The target is a YpoC family protein from Neobacillus, or possibly one domain of it, with the sequence: MNNRGEAVAAILAEWEGIQKQLAPLFRARDSKNTKKWMERGINLYLQFLYLTNHETYPPINRKRYDQFLFKPVNLEERIEFIKSRPEFYPSYRQLTELMNEQEKQFAKSNIKKKSSRQ

The starting nanobody, numbered sequentially along the chain rather than by an antibody scheme, is: EVQLVESGGGLVQPGGSLRLSCAASGRTDSINAMAWFRQAPGQEREFVAGISWVSGYTLYADSVRGRFTNSRDNSKNTLYLQMNSLRAEDTAVYYCAALSLLSGLNFRSTEQYAYWGQGTLVTVSS

Computed backbone of the complex, before any changes:
């Protein structure tokens, strides 16, 4: 397993762990702890975005979302929606979609990398 | 604000076993992951094993895979490293380290770790 594949495996495992923490917090309507764990999830998504695009995380200077080649459609609007209401369940669903979509983007980035390495 | 204290180092014969412990105290809710590094004389610190504190995802350096087992007890905020089939090349000072929540999950990068213990010496010698 290459280092990027290892990093993705760690990210996906961590996302599963964050989801397990969030489920009871949403049921309990524990807004404070939900916001805390959603923030961890958002940062994990950003790590995934940067990793997919061969960028160092955490960055010294944040890139604008339009500078990433391998990203979900409407990423900026979707991230801002999540950040505006992190304790709401629709924000969690959106973050879950972003994580799934980023995994597909990572697969795309690896196909092009393998082709260029002949 | 996180303190790490290693223990369990010592002298052991080749083929022997040792268990290292790392007790974390202080603001342990700020820990994202923990790892073991080691440093032999004249060498750079090298990654040995890491574990995510939330998911339990564990990874190992190739040189120790199959011989060392990382584990954690979150109720005691303690990381363990079970070292079996020890070899002379495993002789080193072993350090416990922790990633803060502000870091990425890059387990192998020494510079990502915010907190370090004092080290515990493991000597493998006949």

All structures and binding effects described here, however plausible, are computed rather than measured.

The first step combines S52T in the binder's CDR2 with S103R in CDR3. S52 hydrogen-bonds to target E14, while S103 only grazes target Q47. The double mutant should bind more avidly than the starting design and becomes the template for further mutations. T52 keeps the hydrogen bond and adds packing against target A10, plausibly through its extra methyl group. R103 lightly contacts target Q47, Y57 and P58, and binder L105 loses its packing on E14. Neither mutation can be credited separately.

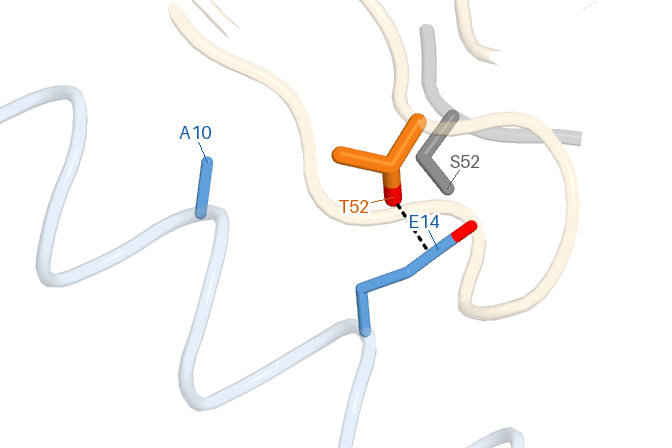
S52T beside target A10 and E14, with the old side chain in gray, the new one in orange and target residues in blue. These views use one predicted model apiece and draw its polar contacts as dashes; a bond that most other predictions lack is treated as absent in the text.

Binder Y57, in CDR2, lies against the target's helical A9, A10 and A13. Upon Y57T, the complex is predicted to form far less readily, and the template stays. No reliable pose emerges. Threonine is probably too short to cover the flat, nonpolar patch these alanines present.

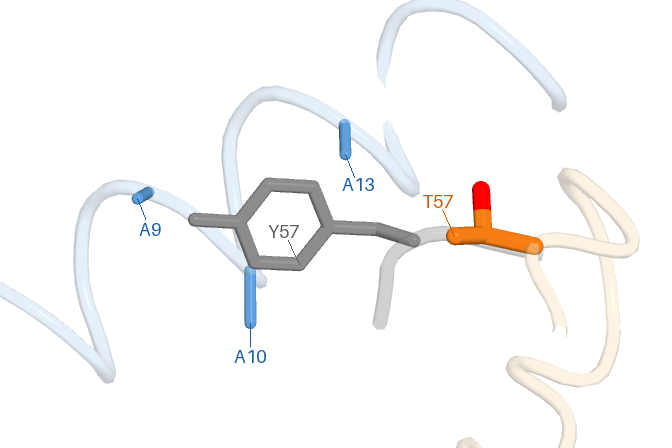
Y57T with target A9, A10 and A13.

Y57F removes only the hydroxyl from the ring resting on those alanines. The variant shows approximate parity in predicted affinity and is not adopted. F57 covers the same patch, and binder R103 gains a backbone hydrogen bond to target Q47. The hydroxyl thus appears dispensable.

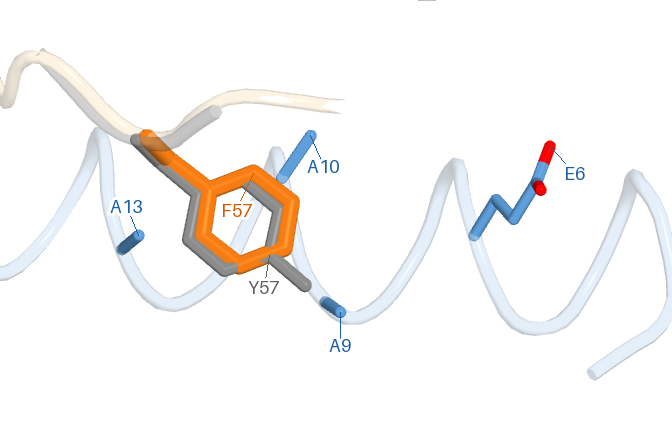
Y57F with target E6, A9, A10 and A13.

In CDR3, L101I alters a leucine that packs against target R40. In the predictions the change seems to do little, so leucine stays. I101 merely brushes target R40 and N43, suggesting that close packing here contributes little.

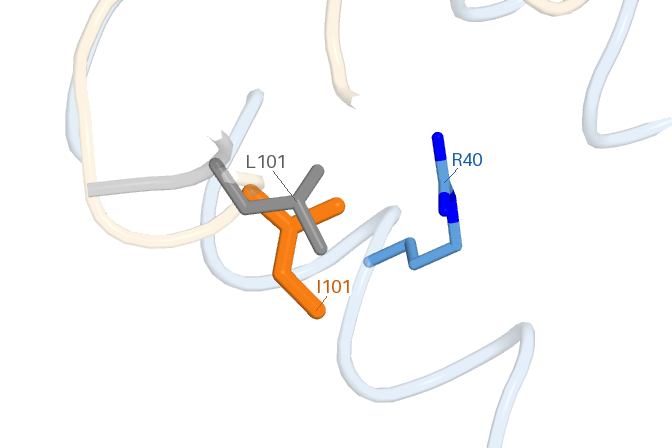
L101I with target R40.

L101Q replaces the same leucine on R40 with a polar residue. When it is introduced, the modelled complex is about as tight as before, and the template is unchanged. Q101 sits loosely near target R40, N43 and Q47, polar surroundings that apparently do not demand a hydrophobic partner.

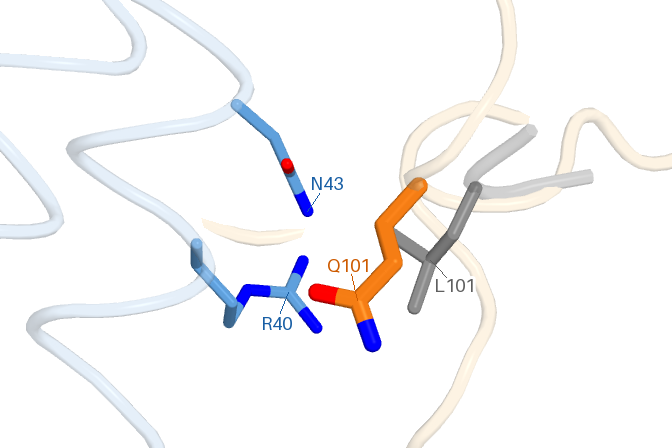
L101Q with target R40 and N43.

The next step pairs N32Q in CDR1 with Y57T. Binder N32 grazes target E14 and Q47, while Y57 covers the alanine patch. Once both are made, the predicted interaction is severely undermined, and the pair is discarded. The pose shifts, Q32 hydrogen-bonds to Q47, and T57 retains only a faint contact with A13. Y57T alone is similarly damaging, so N32Q need not be at fault, but its new bond brings no rescue.

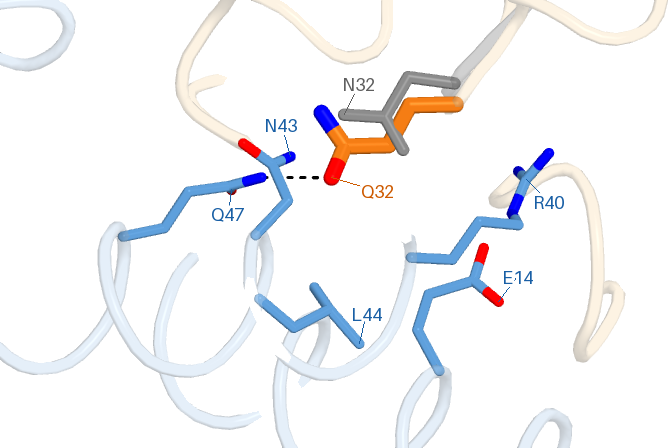
N32Q with target E14, R40, N43, L44 and Q47.

V54R and S55G in CDR2 are combined with L102F in CDR3. V54 packs on target E14, G17 and W37, while S55 packs on A13 and hydrogen-bonds to E14; both backbones also bond to E14. L102 grazes target Y57 and P58. This mutant should bind far less avidly than the template and is dropped. R54 forms a salt bridge with E14 but brings positive charge close to target R40, and F102 remains peripheral. G55 keeps only the backbone bond, and binder T52 loses its bond to E14. Repulsion and the loss of hydroxyl bonds to E14 may together outweigh the salt bridge.

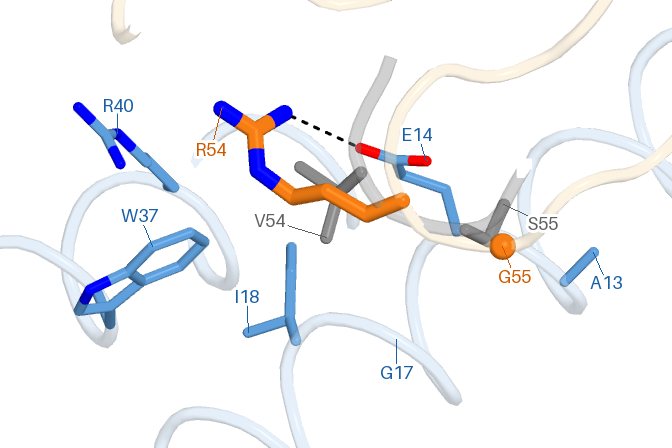
V54R and S55G with target A13, E14, G17, I18, W37 and R40.

N32V and F107I alter binder residues with only light contacts, N32 to target E14 and Q47 and F107, in CDR3, to A10. Upon these mutations, the complex is expected to form much less readily, and the template stands. No dependable pose is obtained. Such marginal contacts do not explain the loss, although either β-branched replacement might disturb its loop.

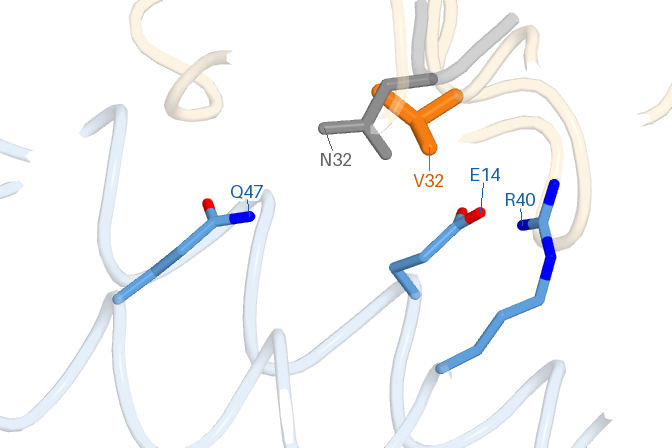
N32V with target E14, R40 and Q47.

L59T changes a CDR2 leucine that skims target E6 in the template. Predicted affinity stays near parity, and the variant is not retained. T59 hydrogen-bonds to E6 and packs on it, and binder F107 also packs there. The new bond may merely replace one that the glutamate makes with water.

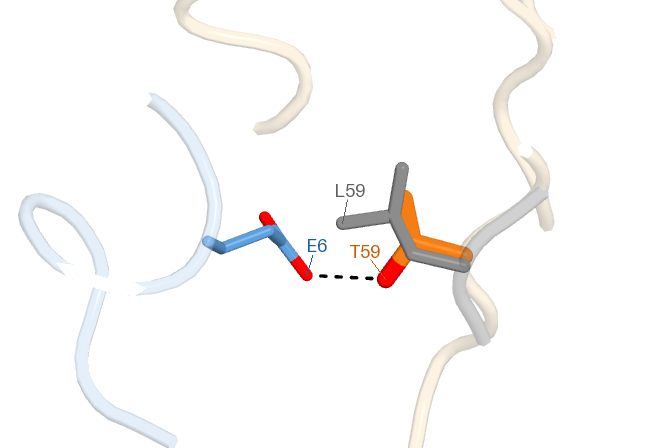
L59T with target E6.

T52Y, L101M and the reversion R103S are introduced together. T52 engages target A10 and E14, L101 rests on R40, and R103 lightly touches Q47, Y57 and P58 of the target. The combination seems to hurt predicted binding badly and is set aside. No pose can be trusted. Since position 101 tolerates other substitutions and the starting design has S103, crowding by tyrosine at 52 is the likeliest cause, though it is not isolated.

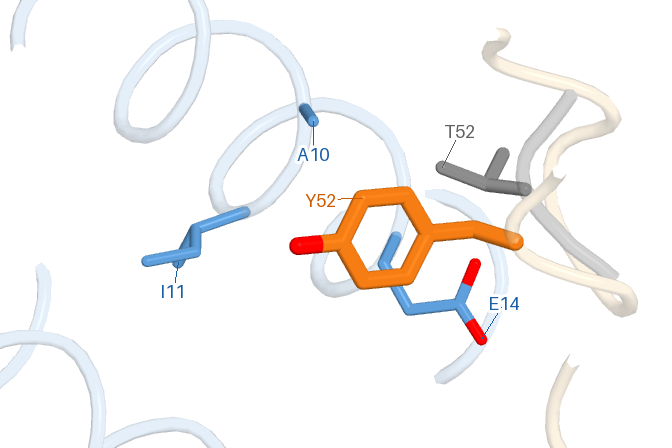
T52Y with target A10, I11 and E14.

Another step joins T52F, Y57T and L101T, altering the binder's contacts with target A10 and E14, the alanine patch and R40, respectively. With these introduced, the modelled complex is far weaker, and the template is kept. The binder again has no reliable pose. Y57T could account for this by itself, leaving the other mutations hard to judge.

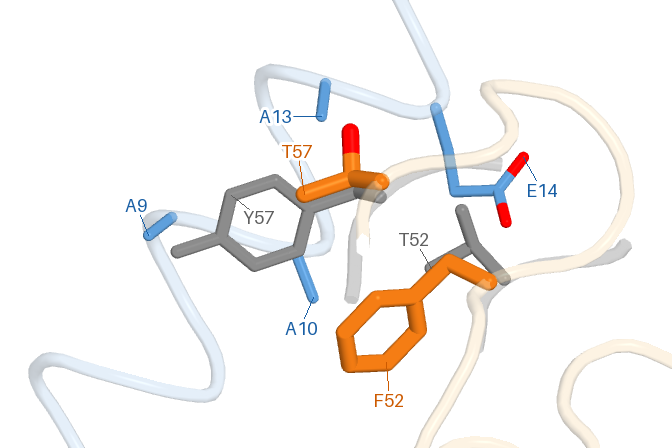
Y57T and T52F with target A9, A10, A13 and E14.

W53F and Y57F in CDR2 are combined with L99I in CDR3. W53 grazes target E14, Y57 covers the alanines, and L99 has no stable target contact. Once these are made, the predicted interaction is strengthened, and all three enter the template. The new side chains contact the target much as the old ones do, while binder Q112 gains a hydrogen bond to the backbone of target Y57. Because Y57F alone is neutral, the benefit may come from subtle loop adjustments involving 53 or 99.

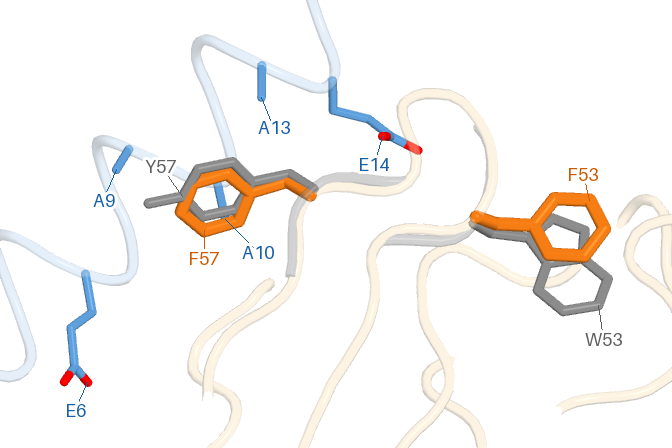
Y57F and W53F with target E6, A9, A10, A13 and E14.

T52F, F57Y and Q112E follow. T52 contacts target A10 and E14, F57 covers the alanines, and Q112, in CDR3, bonds to the backbone of target Y57. The mutant should bind far less avidly than the template and is rejected. The restored tyrosine packs as before. F52 packs on A10 and E14 without the hydrogen bond, and E112, lacking glutamine's amide donor, disengages. Binder I31 and V54 lose backbone bonds to target R40 and E14, respectively, and L105 leaves A10. These scattered losses suggest that the ring at 52 may displace the loops.

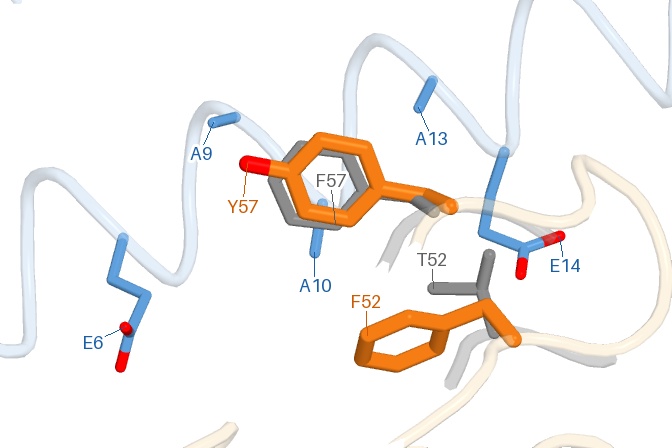
F57Y and T52F with target E6, A9, A10, A13 and E14.

T52Y is next tested with F53P and L105S. T52 contacts target A10 and E14, F53 grazes E14, and L105, in CDR3, packs on A10 and I11 while its backbone bonds to Q47. Upon these mutations, the complex is predicted to form far less readily, so none is kept. Y52 packs on A10 and E14 but bonds to Q47 instead, P53 still grazes E14, and S105 only brushes Q47. Binder L59 gains packing on A10, R65 replaces R108 in the salt bridge to target E6, and Q112 loses its bond. Bulk at 52, a constrained backbone at 53 and lost hydrophobic packing at 105 could all contribute.

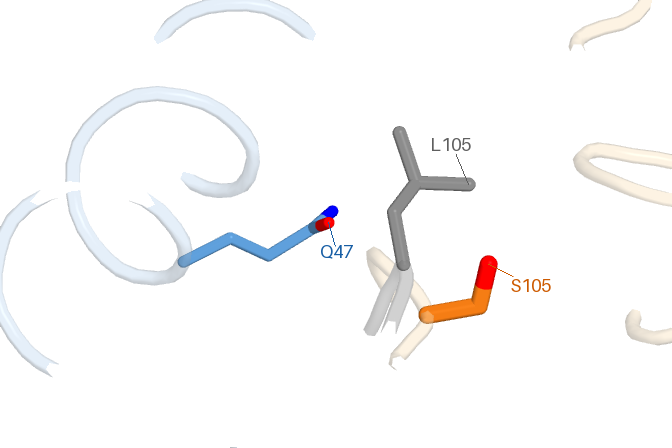
L105S with target Q47, the old binder laid onto the new pose.

L101I is repeated on the current template, where the leucine still packs on target R40. Predicted affinity again shows near parity, and leucine remains. I101 lightly touches target R40, N43 and Q47, while binder S55 gains a bond to the A13 backbone and R108 packs on E6. Position 101 again appears permissive.

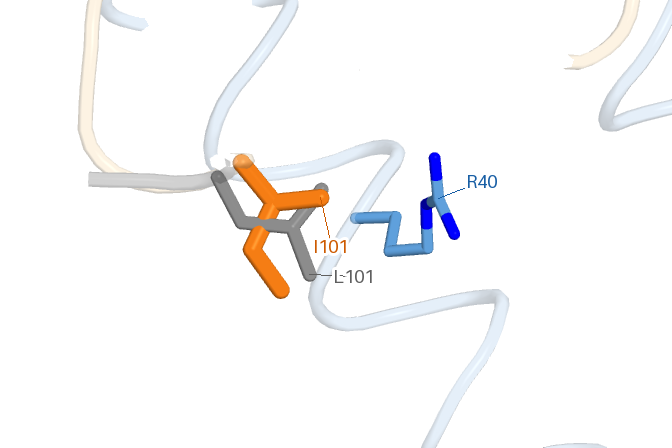
L101I in the updated template, with target R40.

F57M and R108K replace the binder's ring on the alanine patch and the CDR3 arginine salt-bridged to target E6. The changes seem to hurt predicted binding greatly and are not carried forward. M57 still packs on the alanines and K108 still pairs with E6, so the contacts offer no explanation. A flat ring or a guanidinium group may fit better than these flexible substitutes.

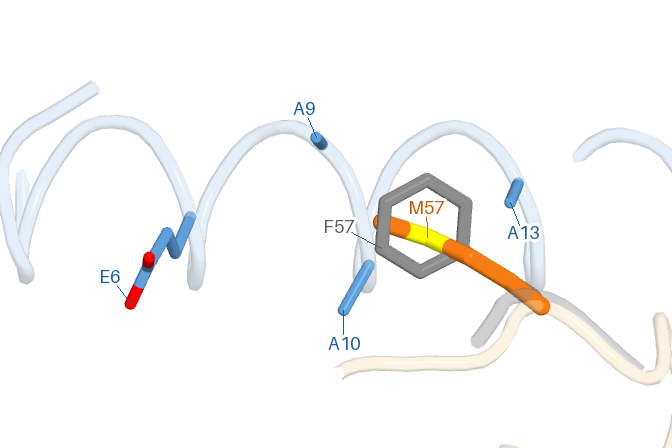
F57M with target E6, A9, A10 and A13.

F53I, F107Q and Q112A alter the binder's light contacts with target E14 and A10 and its bond to the backbone of target Y57, respectively. When they are introduced, the modelled complex is little different, and the template stays. I53 and Q107 remain marginal, A112 disengages, and binder S55 gains packing on E14. Neither the ring at 107 nor the Q112 bond appears essential.

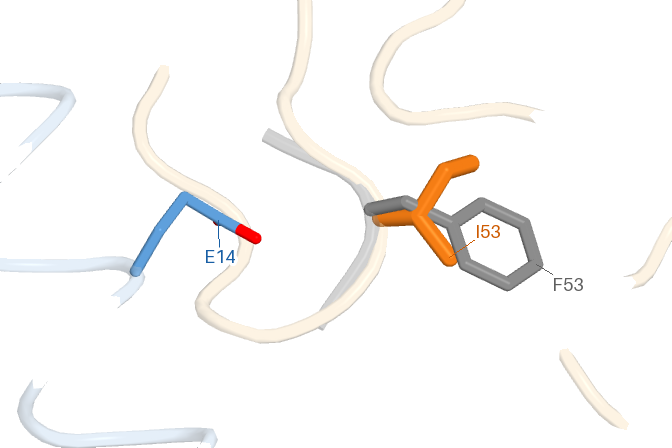
F53I with target E14.

F53L changes only the binder ring that grazes target E14. Once it is made, the predicted interaction is strengthened, and the mutant becomes the template. L53 still only skims E14, and binder I31 loses its backbone bond to target R40. The contacts do not account for the gain; leucine may simply sit better within CDR2.

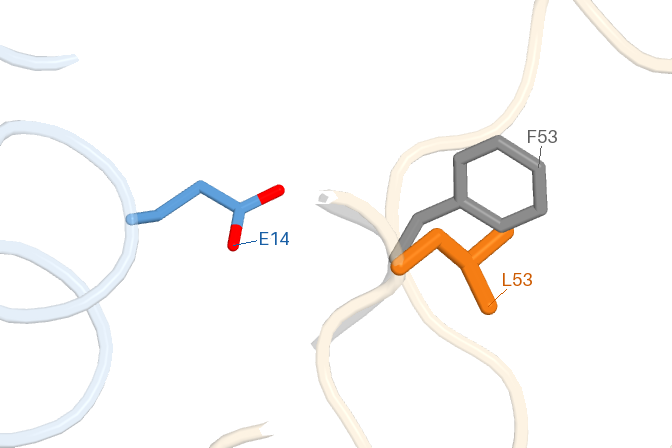
F53L with target E14.

The best design carries S52T, W53L, Y57F, L99I and S103R. It has a confidently modelled interface and is predicted to bind far better than the starting nanobody. Its sequence is: EVQLVESGGGLVQPGGSLRLSCAASGRTDSINAMAWFRQAPGQEREFVAGITLVSGFTLYADSVRGRFTNSRDNSKNTLYLQMNSLRAEDTAVYYCAAISLLRGLNFRSTEQYAYWGQGTLVTVSS

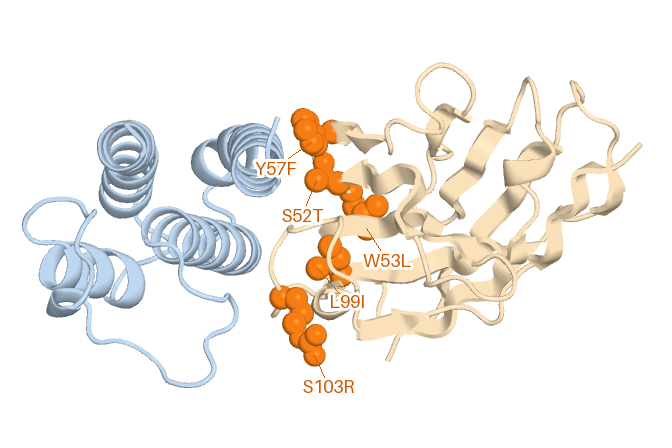
The final complex, with the target in pale blue, the binder in pale orange and side chains that differ from the start as orange spheres.

The predictions favor a binder whose CDR2 surrounds target E14 with small hydroxyl-bearing residues, T52 and S55, and lays an aromatic ring at 57 across target A9, A10 and A13. They also favor leucine at 53, and the best design retains a compact nonpolar V54 against target G17 and W37. In CDR3, L105 packs on target A10 and I11, the backbones of 103 and 105 bond to Q47, and R108 pairs with E6, although these roles are not tested singly. Binder positions 59, 101, 107 and 112 appear more tolerant. The clearest change to avoid is shortening 57 to threonine. On the evidence of combined mutations, the predictions also disfavor aromatic bulk at 52, positive charge at 54 near target R40, and the loss of S55 or L105.